An isoleucine lies on one strand of the target, a CheW chemotaxis protein from Oscillatoriales, a few residues along from a methionine and a proline. Facing it is a helical minibinder of 63 residues.

Target sequence: MNSPKYSRRFRTRHDERSRIAVQKLVTFQLGSEYYAIPIERVQRVLKEFTAHGTLQTGCRLVRDHDETITIIDLSTLFISSHDERERHYLIVCTVYQGERLGIPIPEMPAILEVPKDQFSEIPELYRQGNLAPAIQNLINTPEGKVFFYINLDLLIQEVLPNLHNEREKLNL

Starting binder: GVSLEEVLEFLDKYKDEYPEEVEEYRELLEEIIKNGNNEYDDSYLMELILNKVKEDLKELENQ

This is the structural model for those sequences.
Amino acid sequence: MNSPKYSRRFRTRHDERSRIAVQKLVTFQLGSEYYAIPIERVQRVLKEFTAHGTLQTGCRLVRDHDETITIIDLSTLFISSHDERERHYLIVCTVYQGERLGIPIPEMPAILEVPKDQFSEIPELYRQGNLAPAIQNLINTPEGKVFFYINLDLLIQEVLPNLHNEREKLNL
Amino acid sequence: GVSLEEVLEFLDKYKDEYPEEVEEYRELLEEIIKNGNNEYDDSYLMELILNKVKEDLKELENQ
């Protein structure tokens, strides 16, 4: 008797689920909140890193291989993400124009796959508080967890507008 | 750390039993490779992926 390897026309677990686009995410916790970023924006995950220098905005820089990585610790931007744990890992992400953004986190991140219908808009109350505009969506899983989905390009624009201004890069 | 080849070898063990799930992970790996992730020996990204693969396949076996 053959195993139940069903027809090759089924590329996912079931036909119904394949009609909903699935997002692949890297997730992590800071404080009591969970965050998610798209995995295609993650270049690498480092353990142990040493700051190399500091920008005028106070953001630290890390040099790794032949790249300079700008560090943005989300716990300094989001009050609800205050977290005193030592940052053992760095998620190195690509942002627009090929720049590197590093998000320091205390524990190894995880991978989550969610259908797009689990994404919802940020409630109006959250937008009026201290929630950074770079939180683009909420993700509500069937298990009841809530993740803040981050737009990395908007995040770096909010924290480091000089990096996005061509004046500084072009010496204007 | 975990190499891309180690993840692929693990997936190959299950390709006959769980062909759809293995294909999904292979597509994920192809997307990640576009970012050059496999060029860094000190990266933990492949370890994250392998851990997720093991978790998902173990859950399928328990069904």

Nothing here is measured: the structures are computed, and each change in binding is a model's prediction. All mutations are in the binder, and residues of the target are marked as CheW's.

## Variant 1: position 48

Q: Leu48, on the binder's third helix, rests against CheW's Met108, Pro109 and Ile111. Is binding lost with Leu48Lys?

A: Yes, predicted binding declines sharply, and no reliable pose emerges. The likely cause is a charge buried among nonpolar side chains, with nothing to replace the water it gives up.

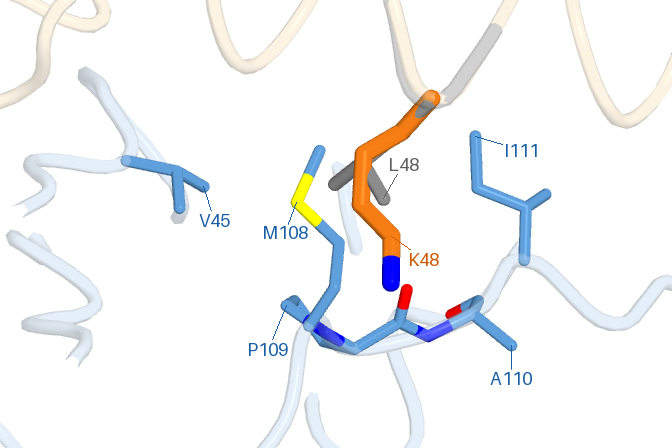
Leu48Lys is overlaid on the earlier pose near CheW's Met108, Pro109 and Ile111, with the old side chain gray, the new one orange and the target's residues blue. The close-ups each come from a single predicted structure, whose polar contacts are dashed; the description keeps to bonds found in a majority of the models.

## Variant 2: positions 40 and 60

Q: Tyr40, in a loop, lies against CheW's Arg44 and His65, while Leu60 on the third helix has no lasting contact. Would Tyr40Gln with Leu60Gln hurt the binder's grip?

A: No, predicted binding holds steady. The pose shifts and Gln40 hydrogen-bonds to CheW's His65, perhaps making up for the lost ring. Gln60 stays clear. The starting design is kept.

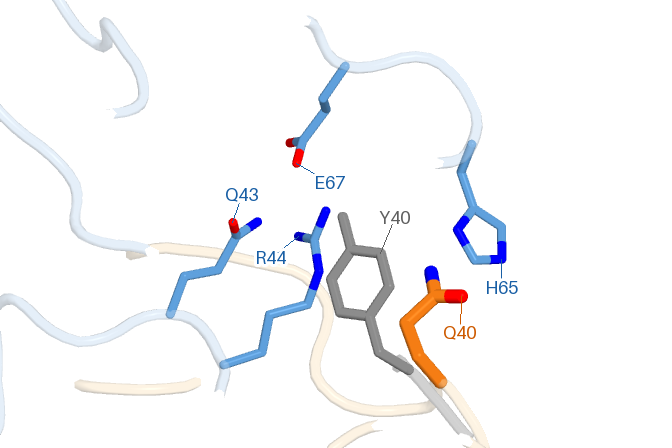
Tyr40Gln is shown with CheW's Gln43, Arg44, His65 and Glu67.

## Variant 3: positions 21 and 56

Q: Glu21, on the second helix, grazes CheW's Arg13, and Asp56, on the third, sits near the like charge of CheW's Glu113. Does binding survive Glu21Asp with Asp56Glu intact?

A: Yes, it is predicted to stay about level. Asp21 makes no regular contact, and Glu56 still faces the same negative charge. Both swaps conserve charge, which may be why little changes. Neither is kept.

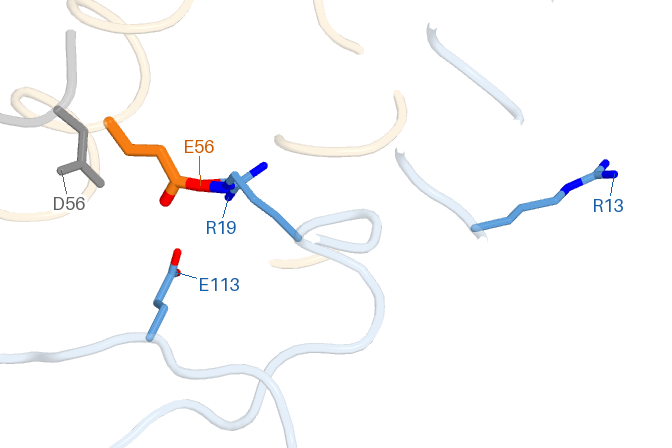
Asp56Glu is shown with CheW's Arg13, Arg19 and Glu113.

## Variant 4: positions 42 and 48

Q: The loop residue Asp42 is near CheW's acidic Asp64, and Leu48 touches CheW's Met108, Pro109 and Ile111. Would Asp42Asn with Leu48Ile make a stronger or a weaker candidate?

A: Stronger, the prediction suggests. In a shifted pose, Ile48 keeps those partners and adds CheW's Val45 and Ala110, while neutral Asn42 brushes CheW's Gln43 and Arg44. Better packing, less repulsion or both could be responsible. This becomes the best design so far.

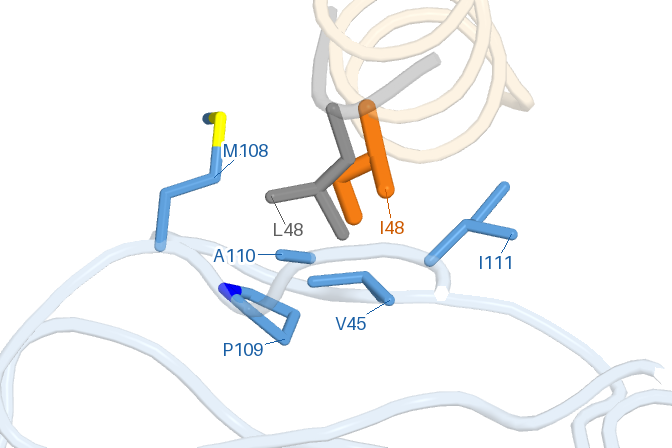
Leu48Ile is shown with CheW's Val45 and Met108 through Ile111.

## Variant 5: positions 20 and 31

Q: On the second helix, Glu20 has no stable contact and Glu31 just reaches CheW's Lys24. Is binding lost with Glu20Phe and Glu31Asp?

A: No, it is preserved in the model. The pose moves, but neither new residue engages the target, so the added ring seems to have nothing to cover. Neither mutation is retained.

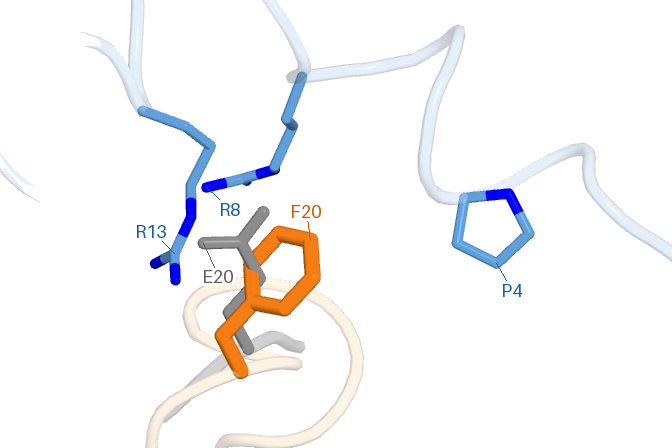
Glu20Phe is shown with CheW's Pro4, Arg8 and Arg13.

## Variant 6: positions 21 and 28

Q: Glu21 now forms a salt bridge with CheW's Arg8, and Leu28, also on the second helix, leans on CheW's Lys24. Would Glu21Asp with Leu28Gln hurt the grip?

A: Yes, it is expected to weaken binding greatly. The binder takes a different pose, with Gln28 against CheW's Leu125 and the salt bridge gone. Glu21Asp was tolerated earlier, which casts suspicion on losing the nonpolar leucine, though that earlier design lacked the bridge.

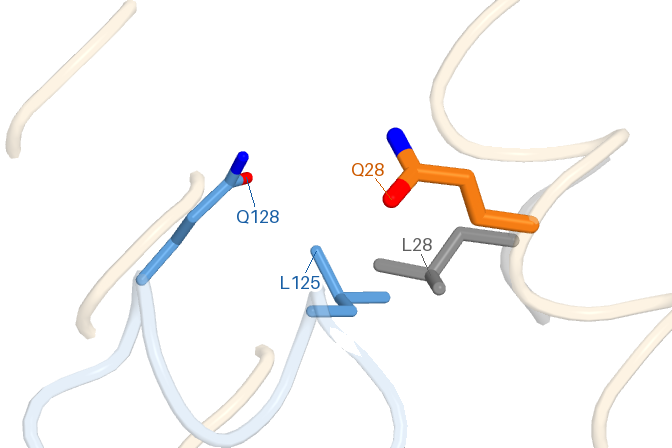
Leu28Gln is shown near CheW's Leu125 and Gln128, with the old binder overlaid on the new pose.

## Variant 7: positions 18 and 48

Q: Tyr18, in a loop, has no consistent contact, while Ile48 nestles against CheW's Val45 and Met108 through Ile111. Does binding survive Tyr18Arg with Ile48Asn intact?

A: No, predicted binding weakens severely, with no dependable pose. Like lysine, asparagine brings a polar group to a greasy patch. That is the likelier cause, although Tyr18Arg could disturb the binder's own fold.

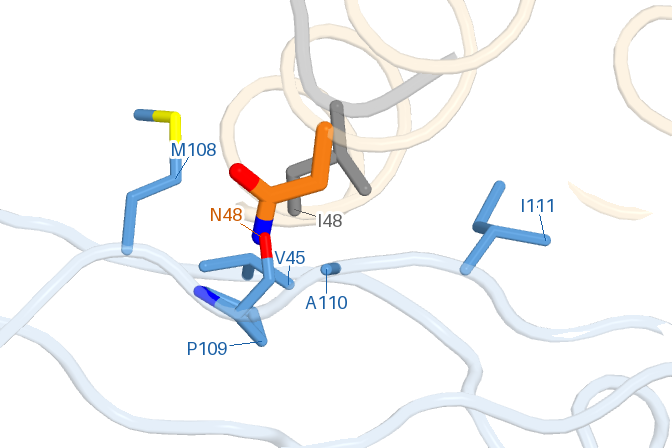
Ile48Asn is overlaid on the earlier pose near CheW's Val45 and Met108 through Ile111.

## Variant 8: position 37

Q: Asn37, in the loop after the second helix, has no steady partner on the target. Would Asn37Gly make a stronger or a weaker candidate?

A: Stronger, according to the model. Gly37 only skims CheW's Gln43, but the pose shifts. The binder's Glu24 pairs with CheW's Lys24, and its Leu28 and Tyr44 reach CheW's Ile39 and Tyr89 respectively, while Ile48 leaves CheW's Val45. Glycine allows unusual backbone angles and may let the loop settle more easily. This is now the best design so far.

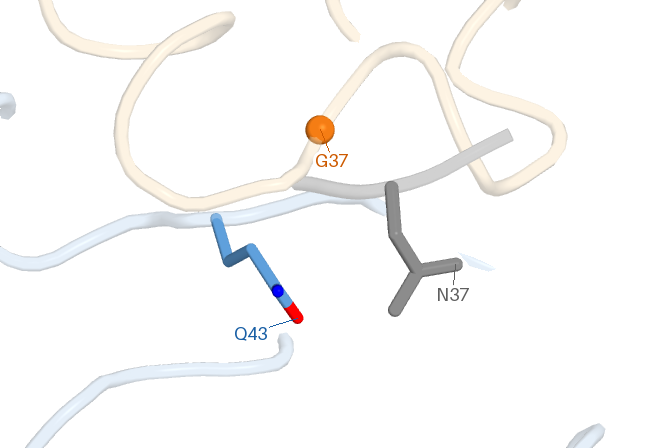
Asn37Gly is shown near CheW's Gln43, with the old binder overlaid on the new pose.

## Variant 9: positions 40 and 45

Q: Tyr40 lies against CheW's Gln43, Arg44, His65 and Glu67 and hydrogen-bonds to its Asp66 and Glu67. Leu45, on the third helix, touches CheW's Val42. Is binding lost with Tyr40Lys and Leu45His?

A: Yes, predicted binding falls steeply, and the model cannot place the binder with confidence. Lysine lacks tyrosine's broad ring, and histidine is a polar partner for a valine. Either could be to blame.

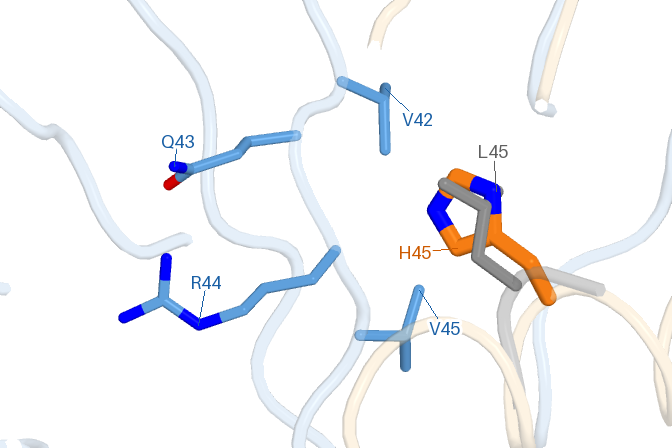
Leu45His is shown with CheW's Val42 through Val45.

## Variant 10: position 63

Q: Gln63, the binder's last residue, lightly touches CheW's Arg17. Would Gln63Trp hurt the grip?

A: No, computed binding stays much the same. Trp63 finds no lasting partner, probably because the chain end is at the margin of the site. It is not carried forward.

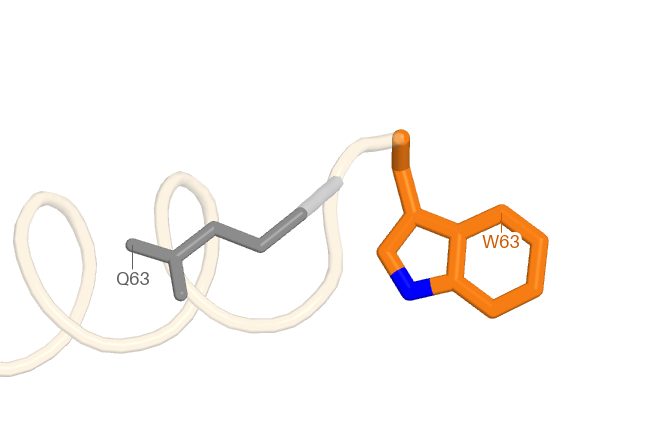
Gln63Trp is shown with the old binder overlaid on the new pose and no target residue close enough to draw.

## Variant 11: positions 47 and 49

Q: On the third helix, Glu47 rests on CheW's Met108 and Ile49 on CheW's Ile111. Does binding survive Glu47Val with Ile49Val intact?

A: No, it is predicted to weaken greatly, and no convincing pose remains. Both side chains get shorter and may fall short of their partners. Valine also favors helices poorly. The two effects cannot be separated here.

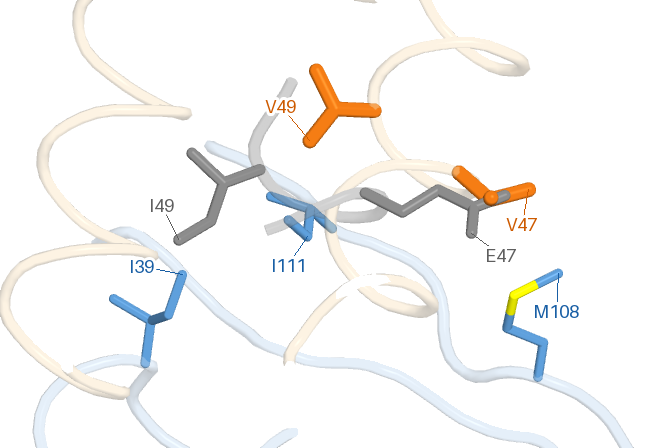
Glu47Val and Ile49Val are shown with CheW's Ile39, Met108 and Ile111.

## Variant 12: positions 17 and 49

Q: Glu17, on the first helix, has no regular contact, and Ile49 meets CheW's Ile111. Would Glu17Lys with Ile49Leu make a stronger or a weaker candidate?

A: Stronger, by prediction. Leu49 keeps the same partner and Lys17 stays unengaged. As the pose shifts, the binder's Glu31 takes over from its Glu24 in pairing with CheW's Lys24, and its Ile32 replaces its Leu28 against CheW's Ile39. Leucine may seat the helix better, but the charge reversal could also contribute. Both mutations join the best design so far.

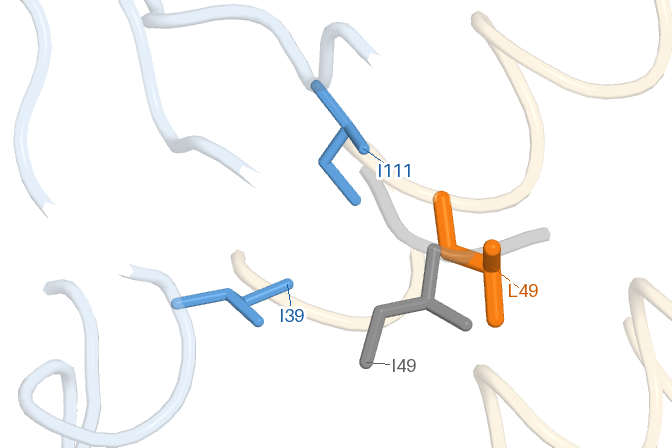
Ile49Leu is shown with CheW's Ile39 and Ile111.

## Variant 13: positions 40 and 51

Q: Tyr40 spans CheW's Gln43, Arg44, His65 and Glu67, hydrogen-bonding to the last. Asn51, on the third helix, grazes CheW's Met108. Is binding lost with Tyr40Asn and Asn51His?

A: Yes, modelled binding drops a long way. Neither new residue holds a contact. Position 40 had more to lose, and asparagine may be too short to reach where tyrosine, and earlier glutamine, could.

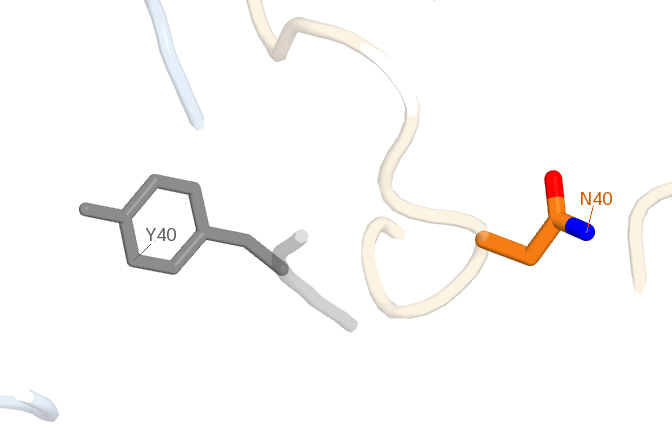
Tyr40Asn is shown with the old binder overlaid on the new pose and no target residue close enough to draw.

## Variant 14: position 49

Q: Leu49 sits against CheW's Ile111. Would Leu49Phe hurt the grip?

A: No, predicted binding is about unchanged. Phe49 covers the same isoleucine, though the binder's Leu45 loses touch with CheW's Val42. There seems to be room for a larger nonpolar group but no reward for it, and leucine stays.

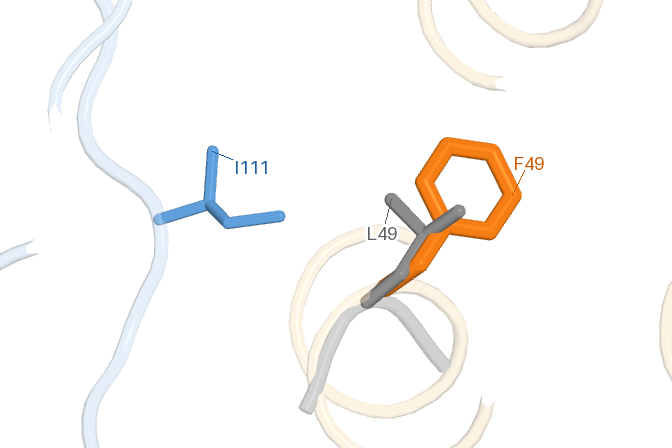
Leu49Phe is shown with CheW's Ile111.

## Variant 15: positions 35 and 45

Q: Asn35, on the second helix, hydrogen-bonds to the backbone of CheW's Ile39 and lies against its Glu40. Leu45 touches CheW's Val42, Arg44 and Val45. Does binding survive Asn35Asp with Leu45Gln intact?

A: No, predicted binding is far weaker, with no trustworthy pose. Aspartate's side chain cannot donate a hydrogen bond and would bring negative charge beside a glutamate. Glutamine puts an amide against two valines. Both are plausible causes.

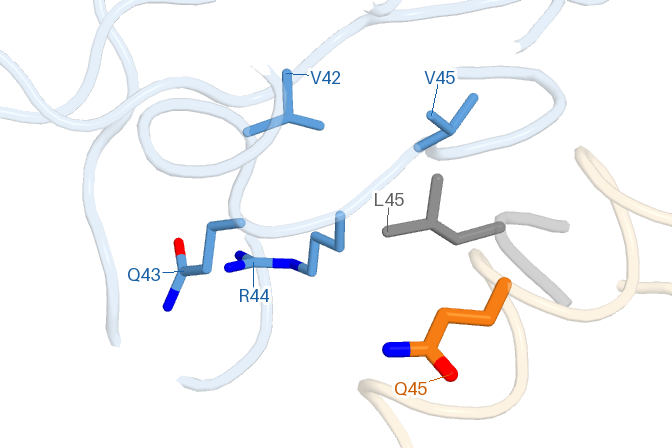
Leu45Gln is shown with CheW's Val42 through Val45.

## Variant 16: positions 28 and 49

Q: Leu28 leans on CheW's Lys24, and Leu49 on CheW's Ile111. Would Leu28Ile with Leu49Asp make a stronger or a weaker candidate?

A: Much weaker, the model suggests, and it finds no secure pose. Leu28Ile is the milder change chemically. Aspartate is the likelier culprit, since it would press a charge against an isoleucine, not far from CheW's acidic Glu113.

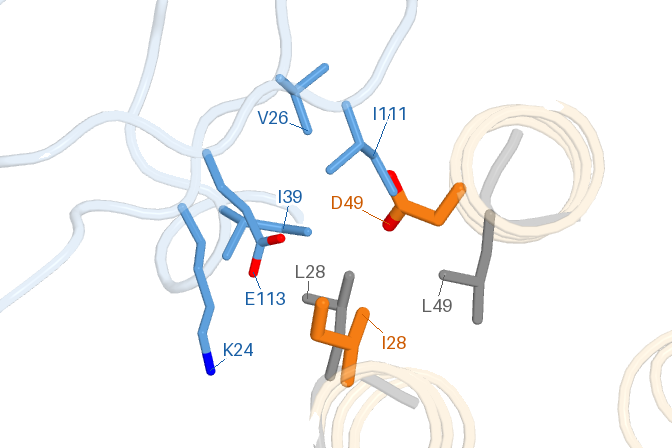
Leu28Ile and Leu49Asp are overlaid on the earlier pose near CheW's Lys24, Ile39, Ile111 and Glu113.

## Variant 17: positions 45 and 51

Q: Leu45 covers CheW's Val42, Arg44 and Val45, while Asn51 just reaches CheW's Met108. Is binding lost with Leu45Ser and Asn51Thr?

A: Yes, predicted binding declines heavily. Ser45 only brushes CheW's Arg44 and Val45, and Thr51 keeps its slight contact. The pose shifts, and the binder's Lys52 loses its salt bridge to CheW's Glu113. Small, polar serine probably leaves a gap where leucine fitted.

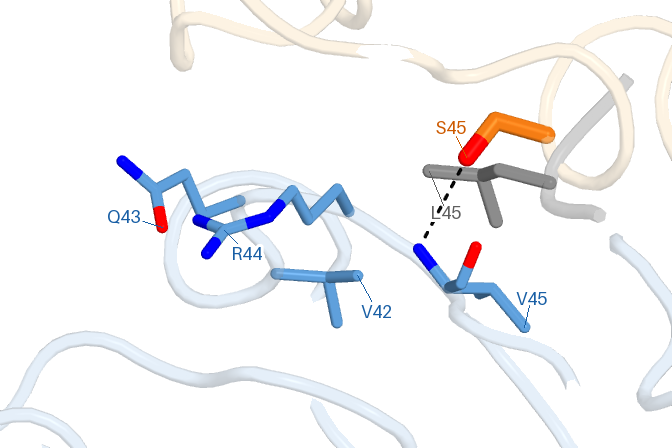
Leu45Ser is shown with CheW's Val42 through Val45.

## What this target wants

The best design overall is variant 12, carrying Glu17Lys, Asn37Gly, Asp42Asn, Leu48Ile and Ile49Leu. It is predicted to bind far better than the start, with a confidently modelled interface.

Final binder: GVSLEEVLEFLDKYKDKYPEEVEEYRELLEEIIKNGGNEYDNSYLMEILLNKVKEDLKELENQ

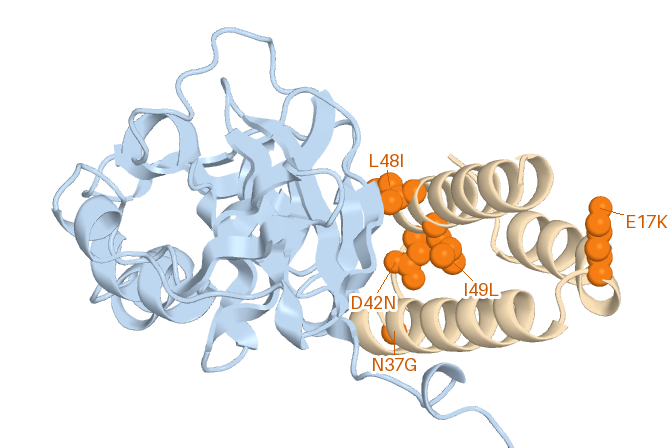
The final complex shows the target in pale blue, the binder in pale orange and the side chains that differ from the start as orange spheres.

The predictions favor a nonpolar face on the binder's third helix. Leu45 covers CheW's Val42 and Val45, Ile48 fits against CheW's Val45 and Met108 through Ile111, and leucine or phenylalanine at 49 meets CheW's Ile111. Every variant with a polar or charged residue at one of these positions fares far worse in the model, although only Leu48Lys was tried alone.

Around that core, the predictions favor glycine at 37 and a side chain with reach at 40, where tyrosine lies along CheW's Arg44, His65 and Glu67. The final model also has the binder's Asn35 bonded to CheW's backbone, and its Leu28 and Ile32 against CheW's Lys24 and Ile39. Salt bridges link the binder's Glu31 to CheW's Lys24 and its Lys52 to CheW's Glu113.

The predictions argue against shortening the side chains at 47 and 49 together, and suggest caution with acidic residues at 35 and 42, near CheW's own acids. Large aromatic residues at the margins, at 20 or 63, bring no predicted gain.